# Designing a minibinder for UPF0102 protein COW36_15405

How can a small protein cover greasy side chains while satisfying the charged and polar groups among them? This site on the bacterial UPF0102 protein COW36_15405 poses that problem to a 66-residue minibinder. All structures and binding outcomes here are computed, not measured.

Target sequence: MSSLSETNQRKLGNTGESLARSWLESQGYVCLAQNVYTRQGELDLVMQEGETLVFVEVKLRRSARQGSPLEAITPLKQSRLIQAARYYLFKHPHQGPLRFDALGLQKQSDGTLVYTHIKNAIQSD

Starting binder: DPERYSREEVRRLLRARLEAEGVPDPEAVIDRILETPGPGEASFPARQIAALLRNPNILRLFIIAQ

Structure prediction before any mutation:
């Protein structure tokens, strides 16, 4: 209904996830959900690549001086992501494979973004 | 969907499935599944339980101890 102003504020507040979503869509992914909240944590993006349901953790770095966007997901974060995914899948069953990815966004000095996509950042098999 | 399983029926179905796969602590896995929608749920939609039973990828996500 009143989507224009709310969309602008949500876009500003969720710029990293929204950029990540758009990039993944350009790579052939379909977005099923964004910023899913559960008791155990948040799922940044729930995407589908073919038959695979992919939970994507988005990592944003503002400058080259910060650590690599490829840094490993901590064991605590891995546990929270798995628990959030369990909740999602109980509510939205999926018949195909599951995967947990990380997508790093790094802003370059010229203002451009570099995307680094790590498939299977958490082993779930 | 009018059909729902009681907590005991779900435990029985899941135990049979997990024991058939050789899972070492099926009760811990069942507890994780039963508490996922919220604490103290008395009954569960049958189609959600059937989806868990027929999808080894979802079931494996619950088998890992996280």
């Amino acid at each position: 209904m009143s989507s224009l102003s709310e969309t602008n504020q949500r876009k500003l507040g969720n710029t990293g996830e929204s950029l990540a979503r758009s990039w993944l869509e350009s790579q052939g992914y379909v977005c099923l959900a964004q910023n899913v909240y559960t008791r155990q944590g948040e799922l940044d993006l729930v995407m589908q690549e073919g038959e695979t349901l992919v939970f994507v953790e988005v990592k944003l770095r503002r400058s080259a001086r910060q650590g690599s966007p490829l840094e490993a997901i901590t064991p605590l974060k891995q546990s929270r992501l798995i628990q959030a995914a369990r909740y999602y899948l109980f509510k939205h069953p999926h018949q195909g494979p599951l995967r947990f990815d990380a997508l790093g966004l790094q802003k370059q000095s010229d203002g451009t973004l570099v995307y680094t996509h790590i498939k299977n950042a958490i082993q779930s098999d | 969907d009018p059909e729902r399983y009681s907590r005991e029926e779900v435990r029985r179905l899941l135990r049979a499935r997990l024991e058939a796969e050789g899972v070492p602590d099926p009760e811990a896995v069942i507890d994780r599944i039963l508490e996922t929608p919220g604490p103290g749920e008395a009954s569960f939609p049958a189609r959600q339980i059937a989806a868990l039973l027929r999808n080894p990828n979802i079931l494996r996500l619950f088998i890992i101890a996280q």

Initially, the binder's second and third helices gather around target Phe90. From the fourth helix, binder Leu61 nestles against target Ile82, Ala85, Arg86 and Phe100. The backbones of binder Leu61, Ile64 and Gln66 hydrogen-bond to that same arginine.

Each step modifies the reference, the best design so far. Replacements come in groups, so their individual effects can only be inferred.

## Step 1

Q: What do P37Q, L61E and F62L do to the starting design?

A: Predicted affinity is lower, and no reliable binding arrangement emerges. Glutamate puts a charge where binder Leu61 meets target Ile82 and Phe100, a plausible penalty.

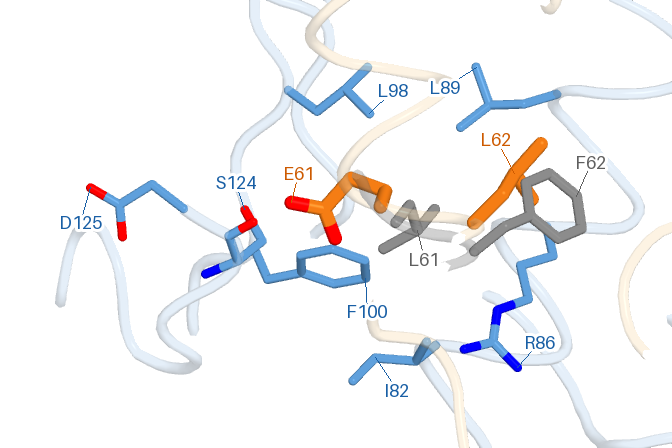
L61E and F62L overlaid on the reference pose near target Ile82, Arg86 and Phe100, with old side chains gray, new ones orange and target residues blue. These views use one predicted model apiece and draw its polar contacts as dashes; the description keeps to bonds found in a majority of the models.

## Step 2

Q: How do R32E, I58M and R60Y fare?

A: The variant underperforms badly in silico, with its placement uncertain. Glutamate should relieve repulsion between binder Arg32 and target Arg86, but any benefit may be outweighed by changing binder Ile58, which rests on target Leu89.

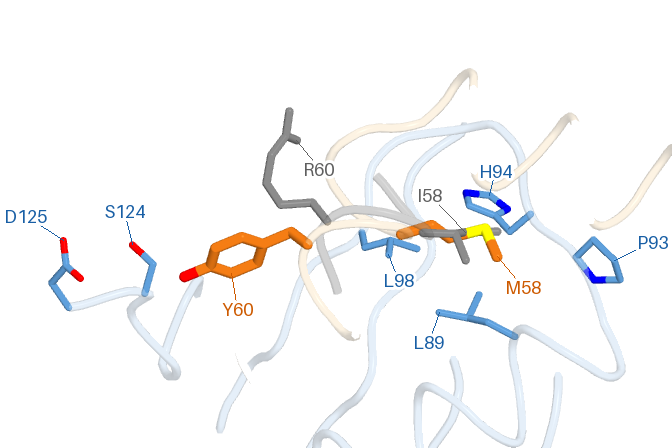
I58M and R60Y near target Leu89, Ser124 and Asp125.

## Step 3

Q: What follows from R54G, N57A and Q66N?

A: Predicted affinity is higher, and this becomes the reference. Binder Gly54 gives up a marginal contact with target Gln95, while binder Ala57 still meets target Leu98, perhaps suiting that nonpolar neighbor better than asparagine. Binder Asn66 stays against target Ser79 but loses the backbone hydrogen bond to target Arg86. The contacts do not clearly explain the gain.

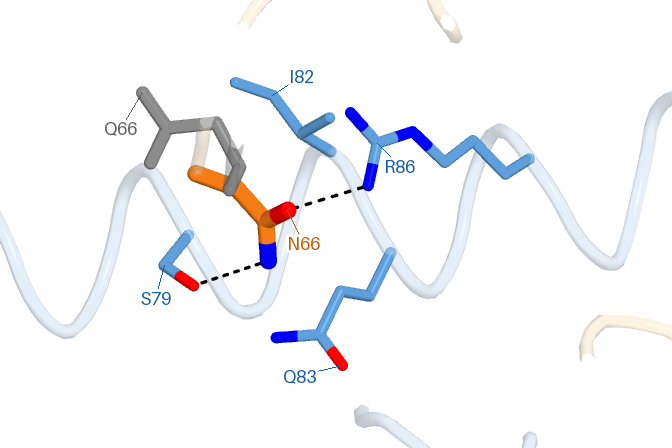
Q66N near target Ser79, Gln83 and Arg86.

## Step 4

Q: Do G38S, F44M and F62L help or hurt?

A: They sharply lower predicted affinity and leave no dependable pose. Binder Phe44 lies against target Phe90, and binder Phe62 against target Arg86. Their flat rings may provide packing that methionine and leucine cannot reproduce.

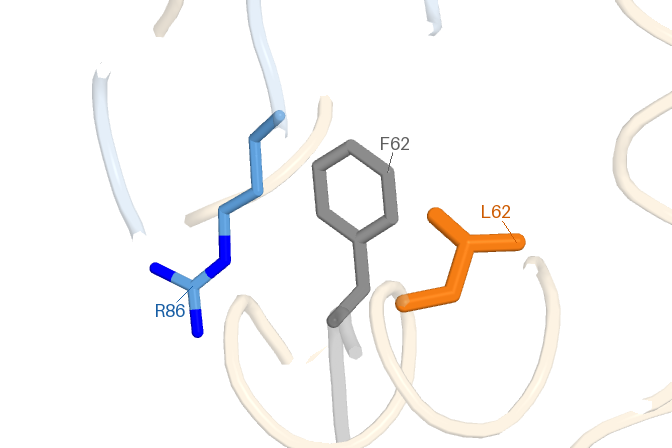
F62L overlaid on the reference pose beside target Arg86.

## Step 5

Q: What happens with R32Y, F44L and F62N?

A: Predicted affinity is far lower, and the binder cannot be placed reliably. The same phenylalanines disappear, along with binder Arg32, which leans on target Arg86 despite their like charges. Lost packing is again a possible cause.

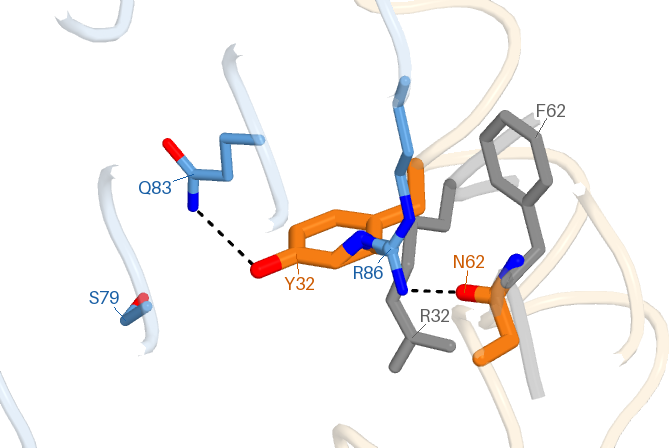
R32Y and F62N near target Gln83 and Arg86.

## Step 6

Q: How does a variant with T36V, P37A and Q48N compare?

A: It outperforms the reference in silico and replaces it. In the second helix, Val36 keeps target Arg86 and Tyr87 as neighbors but leaves target Phe90, as does binder Phe44. Binder Ala37 and Asn48 still touch that ring, and Asn48 preserves a hydrogen bond to Phe90's backbone. With no new contacts to explain the gain, a better-seated helix is one possibility.

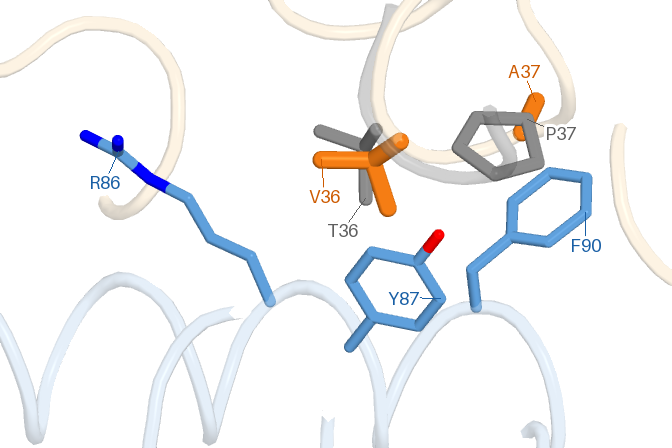
T36V and P37A beside target Arg86, Tyr87 and Phe90.

## Step 7

Q: What is the effect of A37K, F62V and A65F?

A: Predicted affinity falls steeply, with no trustworthy pose. Lysine may fit poorly where binder Ala37 meets target Phe90, and valine removes the ring beside target Arg86. Binder Ala65 has no stable contact to lose.

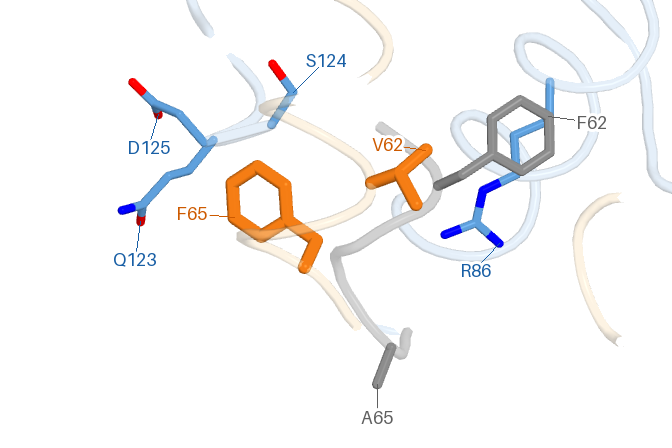
A65F and F62V overlaid on the reference pose near target Arg86 and Ser124.

## Step 8

Q: Where do R60F, L61E and N66L lead?

A: To much lower predicted affinity and an unresolved interface. Charge again replaces binder Leu61. The variant also removes a positive partner for target Asp125 and the amide of binder Asn66, which hydrogen-bonds to target Ser79, so all three changes look mismatched.

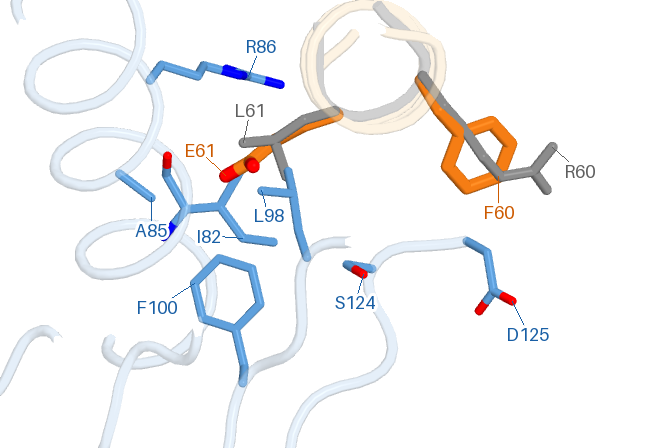
L61E and R60F overlaid on the reference pose near target Ile82, Phe100 and Asp125.

## Step 9

Q: What comes of I49R, I58M and N66G?

A: The design underperforms heavily in silico and finds no convincing pose. Binder Ile49 touches target Phe90, while binder Ile58 touches target Leu89 and His94. Charged arginine and flexible methionine may disturb this packing, and glycine may loosen the tail.

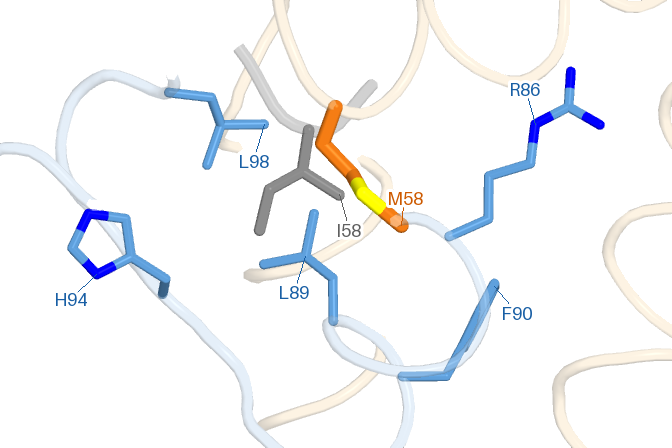
I58M near target Leu89, Phe90 and His94.

## Step 10

Q: How does the binder respond to N55D, L61Q and F62Y?

A: Its predicted affinity is far lower and its position uncertain. Binder Asn55 hydrogen-bonds to the backbone of target His94 and Gly96, and aspartate lacks its side-chain donor. Glutamine, although neutral, may be too polar to replace binder Leu61.

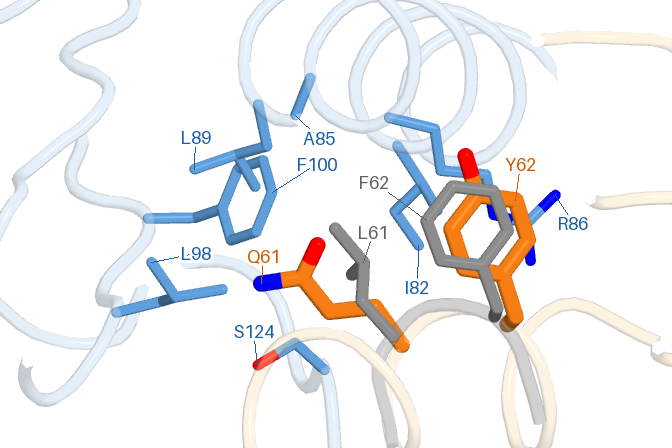
L61Q and F62Y overlaid on the reference pose near target Ile82, Arg86 and Phe100.

## Step 11

Q: What about V36M, R60Y and L61P?

A: This variant falls far behind in silico, without a credible pose. Proline could distort the fourth helix just where binder Leu61 offers its side chain to target Phe100 and its backbone to target Arg86.

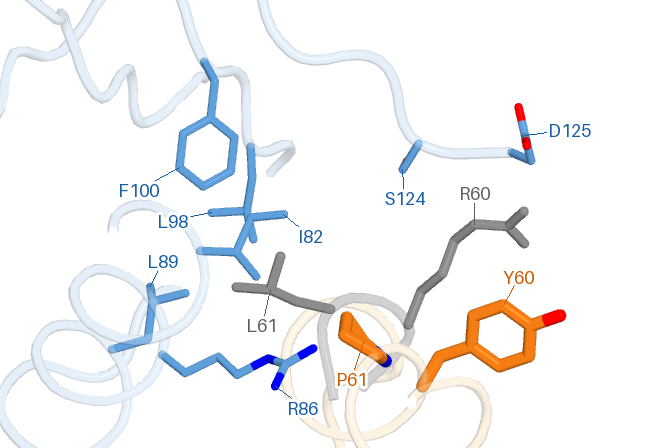
L61P and R60Y near target Arg86, Phe100 and Asp125.

## Step 12

Q: Which way do A37V, N48W and A51M move the prediction?

A: Strongly toward lower affinity, with no settled pose. All three add bulk against target Phe90 or Pro93, suggesting crowding. Tryptophan may also disrupt the hydrogen bond from binder Asn48 to the target backbone.

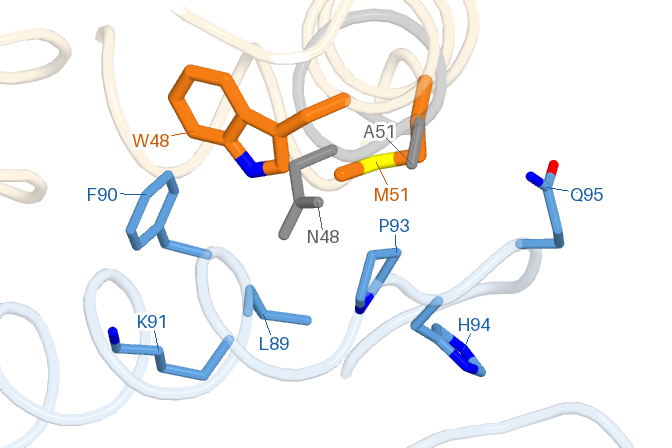
N48W and A51M near target Phe90 and Pro93.

## Step 13

Q: What results from R32K, A37I and L61F?

A: Predicted affinity is much lower. Binder Phe61 keeps leucine's contacts and also reaches target Leu89, Leu98 and Ser124. Binder Ile37 stays on target Phe90, rejoined by binder Phe44, while binder Lys32 has no stable partner.

However, binder Ala57 and Ile58 lose target Leu98 and Leu89 respectively, and binder Asn55 loses its hydrogen bond to target Gly96. The larger ring seems to gain contacts by displacing its neighbors.

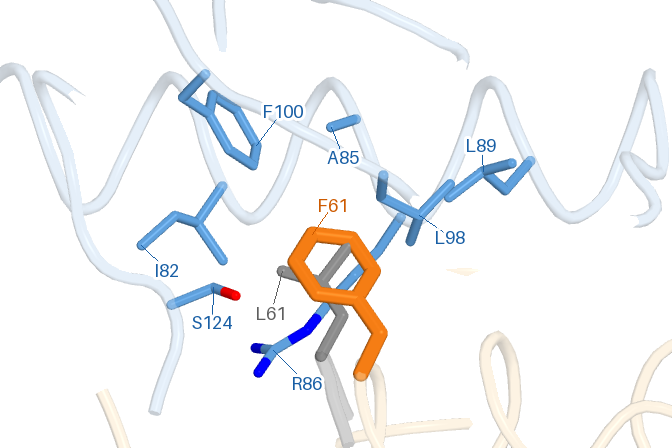
L61F among target Ile82, Leu89, Leu98 and Phe100.

## Step 14

Q: How do R32V, A37V and I64F perform?

A: They underperform markedly in silico, despite removing a like charge near target Arg86. Binder Val37 still meets target Phe90. Binder Phe64, though, trades isoleucine's contacts with target Ile82 and Ser124 for target Asp125 and loses the backbone hydrogen bond to Arg86. Binder Ala65 now touches Ile82, and binder Asn66 loses its bond to target Ser79, suggesting an unfavorable shift of the tail.

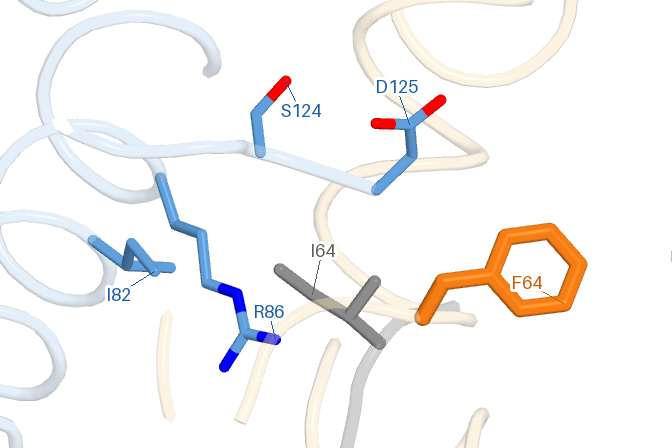
I64F near target Ile82, Arg86 and Asp125.

## Step 15

Q: What do A37V, F62Q and N66R bring?

A: A large drop in predicted affinity, and an ill-defined interface. Glutamine removes the aromatic face beside target Arg86, while arginine at the binder's tip, by target Ser79, could repel Arg86.

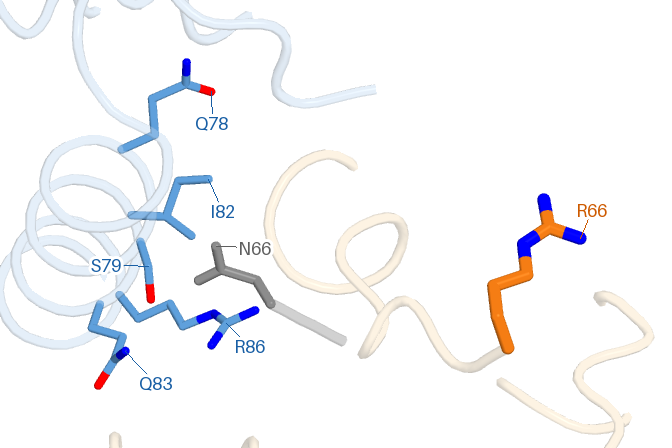
N66R overlaid on the reference pose near target Ser79, Gln83 and Arg86.

## Step 16

Q: How does the combination A37M, L61W and N66Y rank?

A: Far below the reference in silico, with no reliable placement. Each side chain grows, at spots facing target Phe90, Phe100 and Ser79 respectively, so crowding is a reasonable guess.

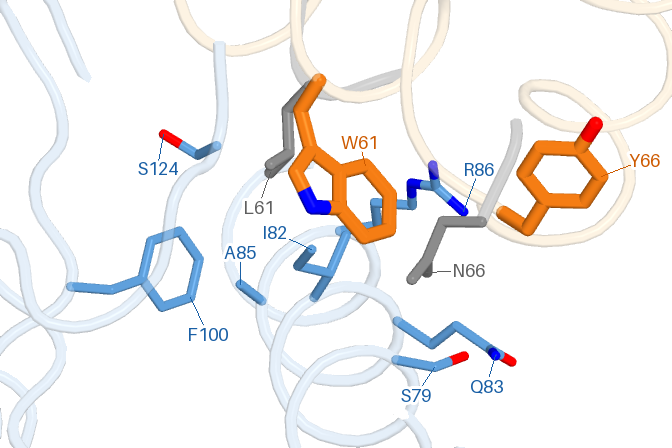
L61W and N66Y overlaid on the reference pose near target Ser79, Ile82 and Phe100.

## Step 17

Q: What changes with A37Y, L61D and A65D?

A: Predicted affinity is far lower, and the pose is doubtful. Aspartates might attract target Arg86, but probably cannot make up for losing binder Leu61 against target Ile82 and Phe100.

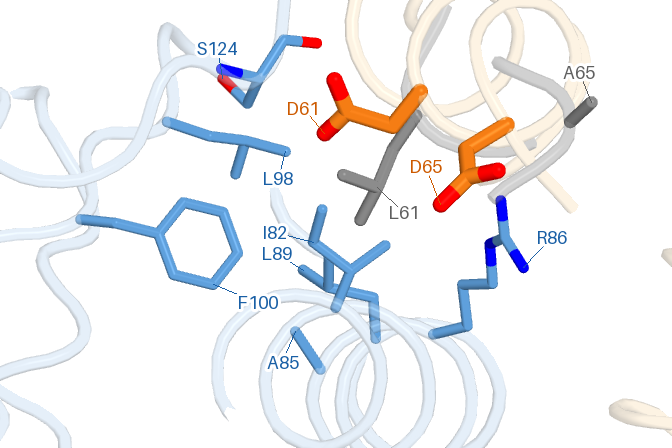
L61D and A65D overlaid on the reference pose near target Ile82, Arg86 and Phe100.

## Step 18

Q: What is the outcome of S6T, A51G and A65P?

A: The variant outperforms the reference in silico, and its replacements are kept. Binder Thr6 has no stable target contact, Gly51 now only grazes target Pro93, and Pro65 just brushes target Arg86. Binder Asn66 loses its hydrogen bond to target Ser79 and is modelled bonding to Arg86. Proline may steady the tail, but the contacts leave the cause unclear.

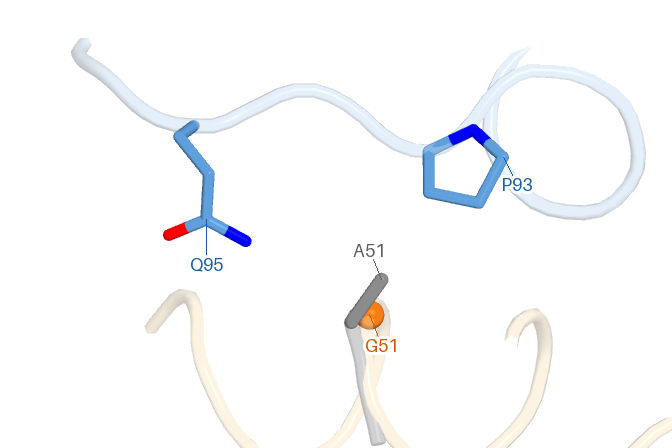
A51G near target Pro93 and Gln95.

## What the predictions favor

The best design comes from step 18 and also carries the replacements from steps 3 and 6. Its interface is modelled with confidence, and its predicted affinity is far higher than the starting binder's.

Final binder: DPERYTREEVRRLLRARLEAEGVPDPEAVIDRILEVAGPGEASFPARNIAGLLGNPAILRLFIIPN

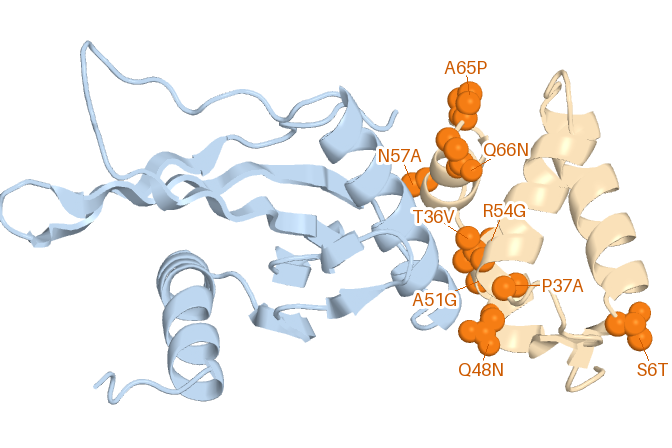
The final complex, with the target pale blue, the binder pale orange and side chains that differ from the start as orange spheres.

The predictions favor medium-sized hydrophobic side chains at binder Ile58, Leu61 and Ile64, together covering target Ile82, Ala85, Leu89 and Phe100, with small Ala57 beside target Leu98. Every variant with an acid, amide, aromatic ring or proline at binder position 61 underperforms, though always alongside other replacements.

Around target Arg86, they favor binder Val36 and aromatic Phe62, plus hydrogen bonds from binder Asn66 and the backbones of Leu61 and Ile64. Binder Arg32 looks repulsive there, yet no variant replacing it comes out ahead.

Against target Phe90, the preferred binder residues are small Ala37, hydrophobic Ile49 and hydrogen-bonding Asn48. The amide of binder Asn55 secures the target's His94–Gly96 backbone, and positive binder Arg60 lies beside target Asp125.

The predictions argue against putting charge on the hydrophobic patch, replacing binder Phe62, or adding bulk at binder positions 37, 61 and 64, even when a larger side chain touches more of the target.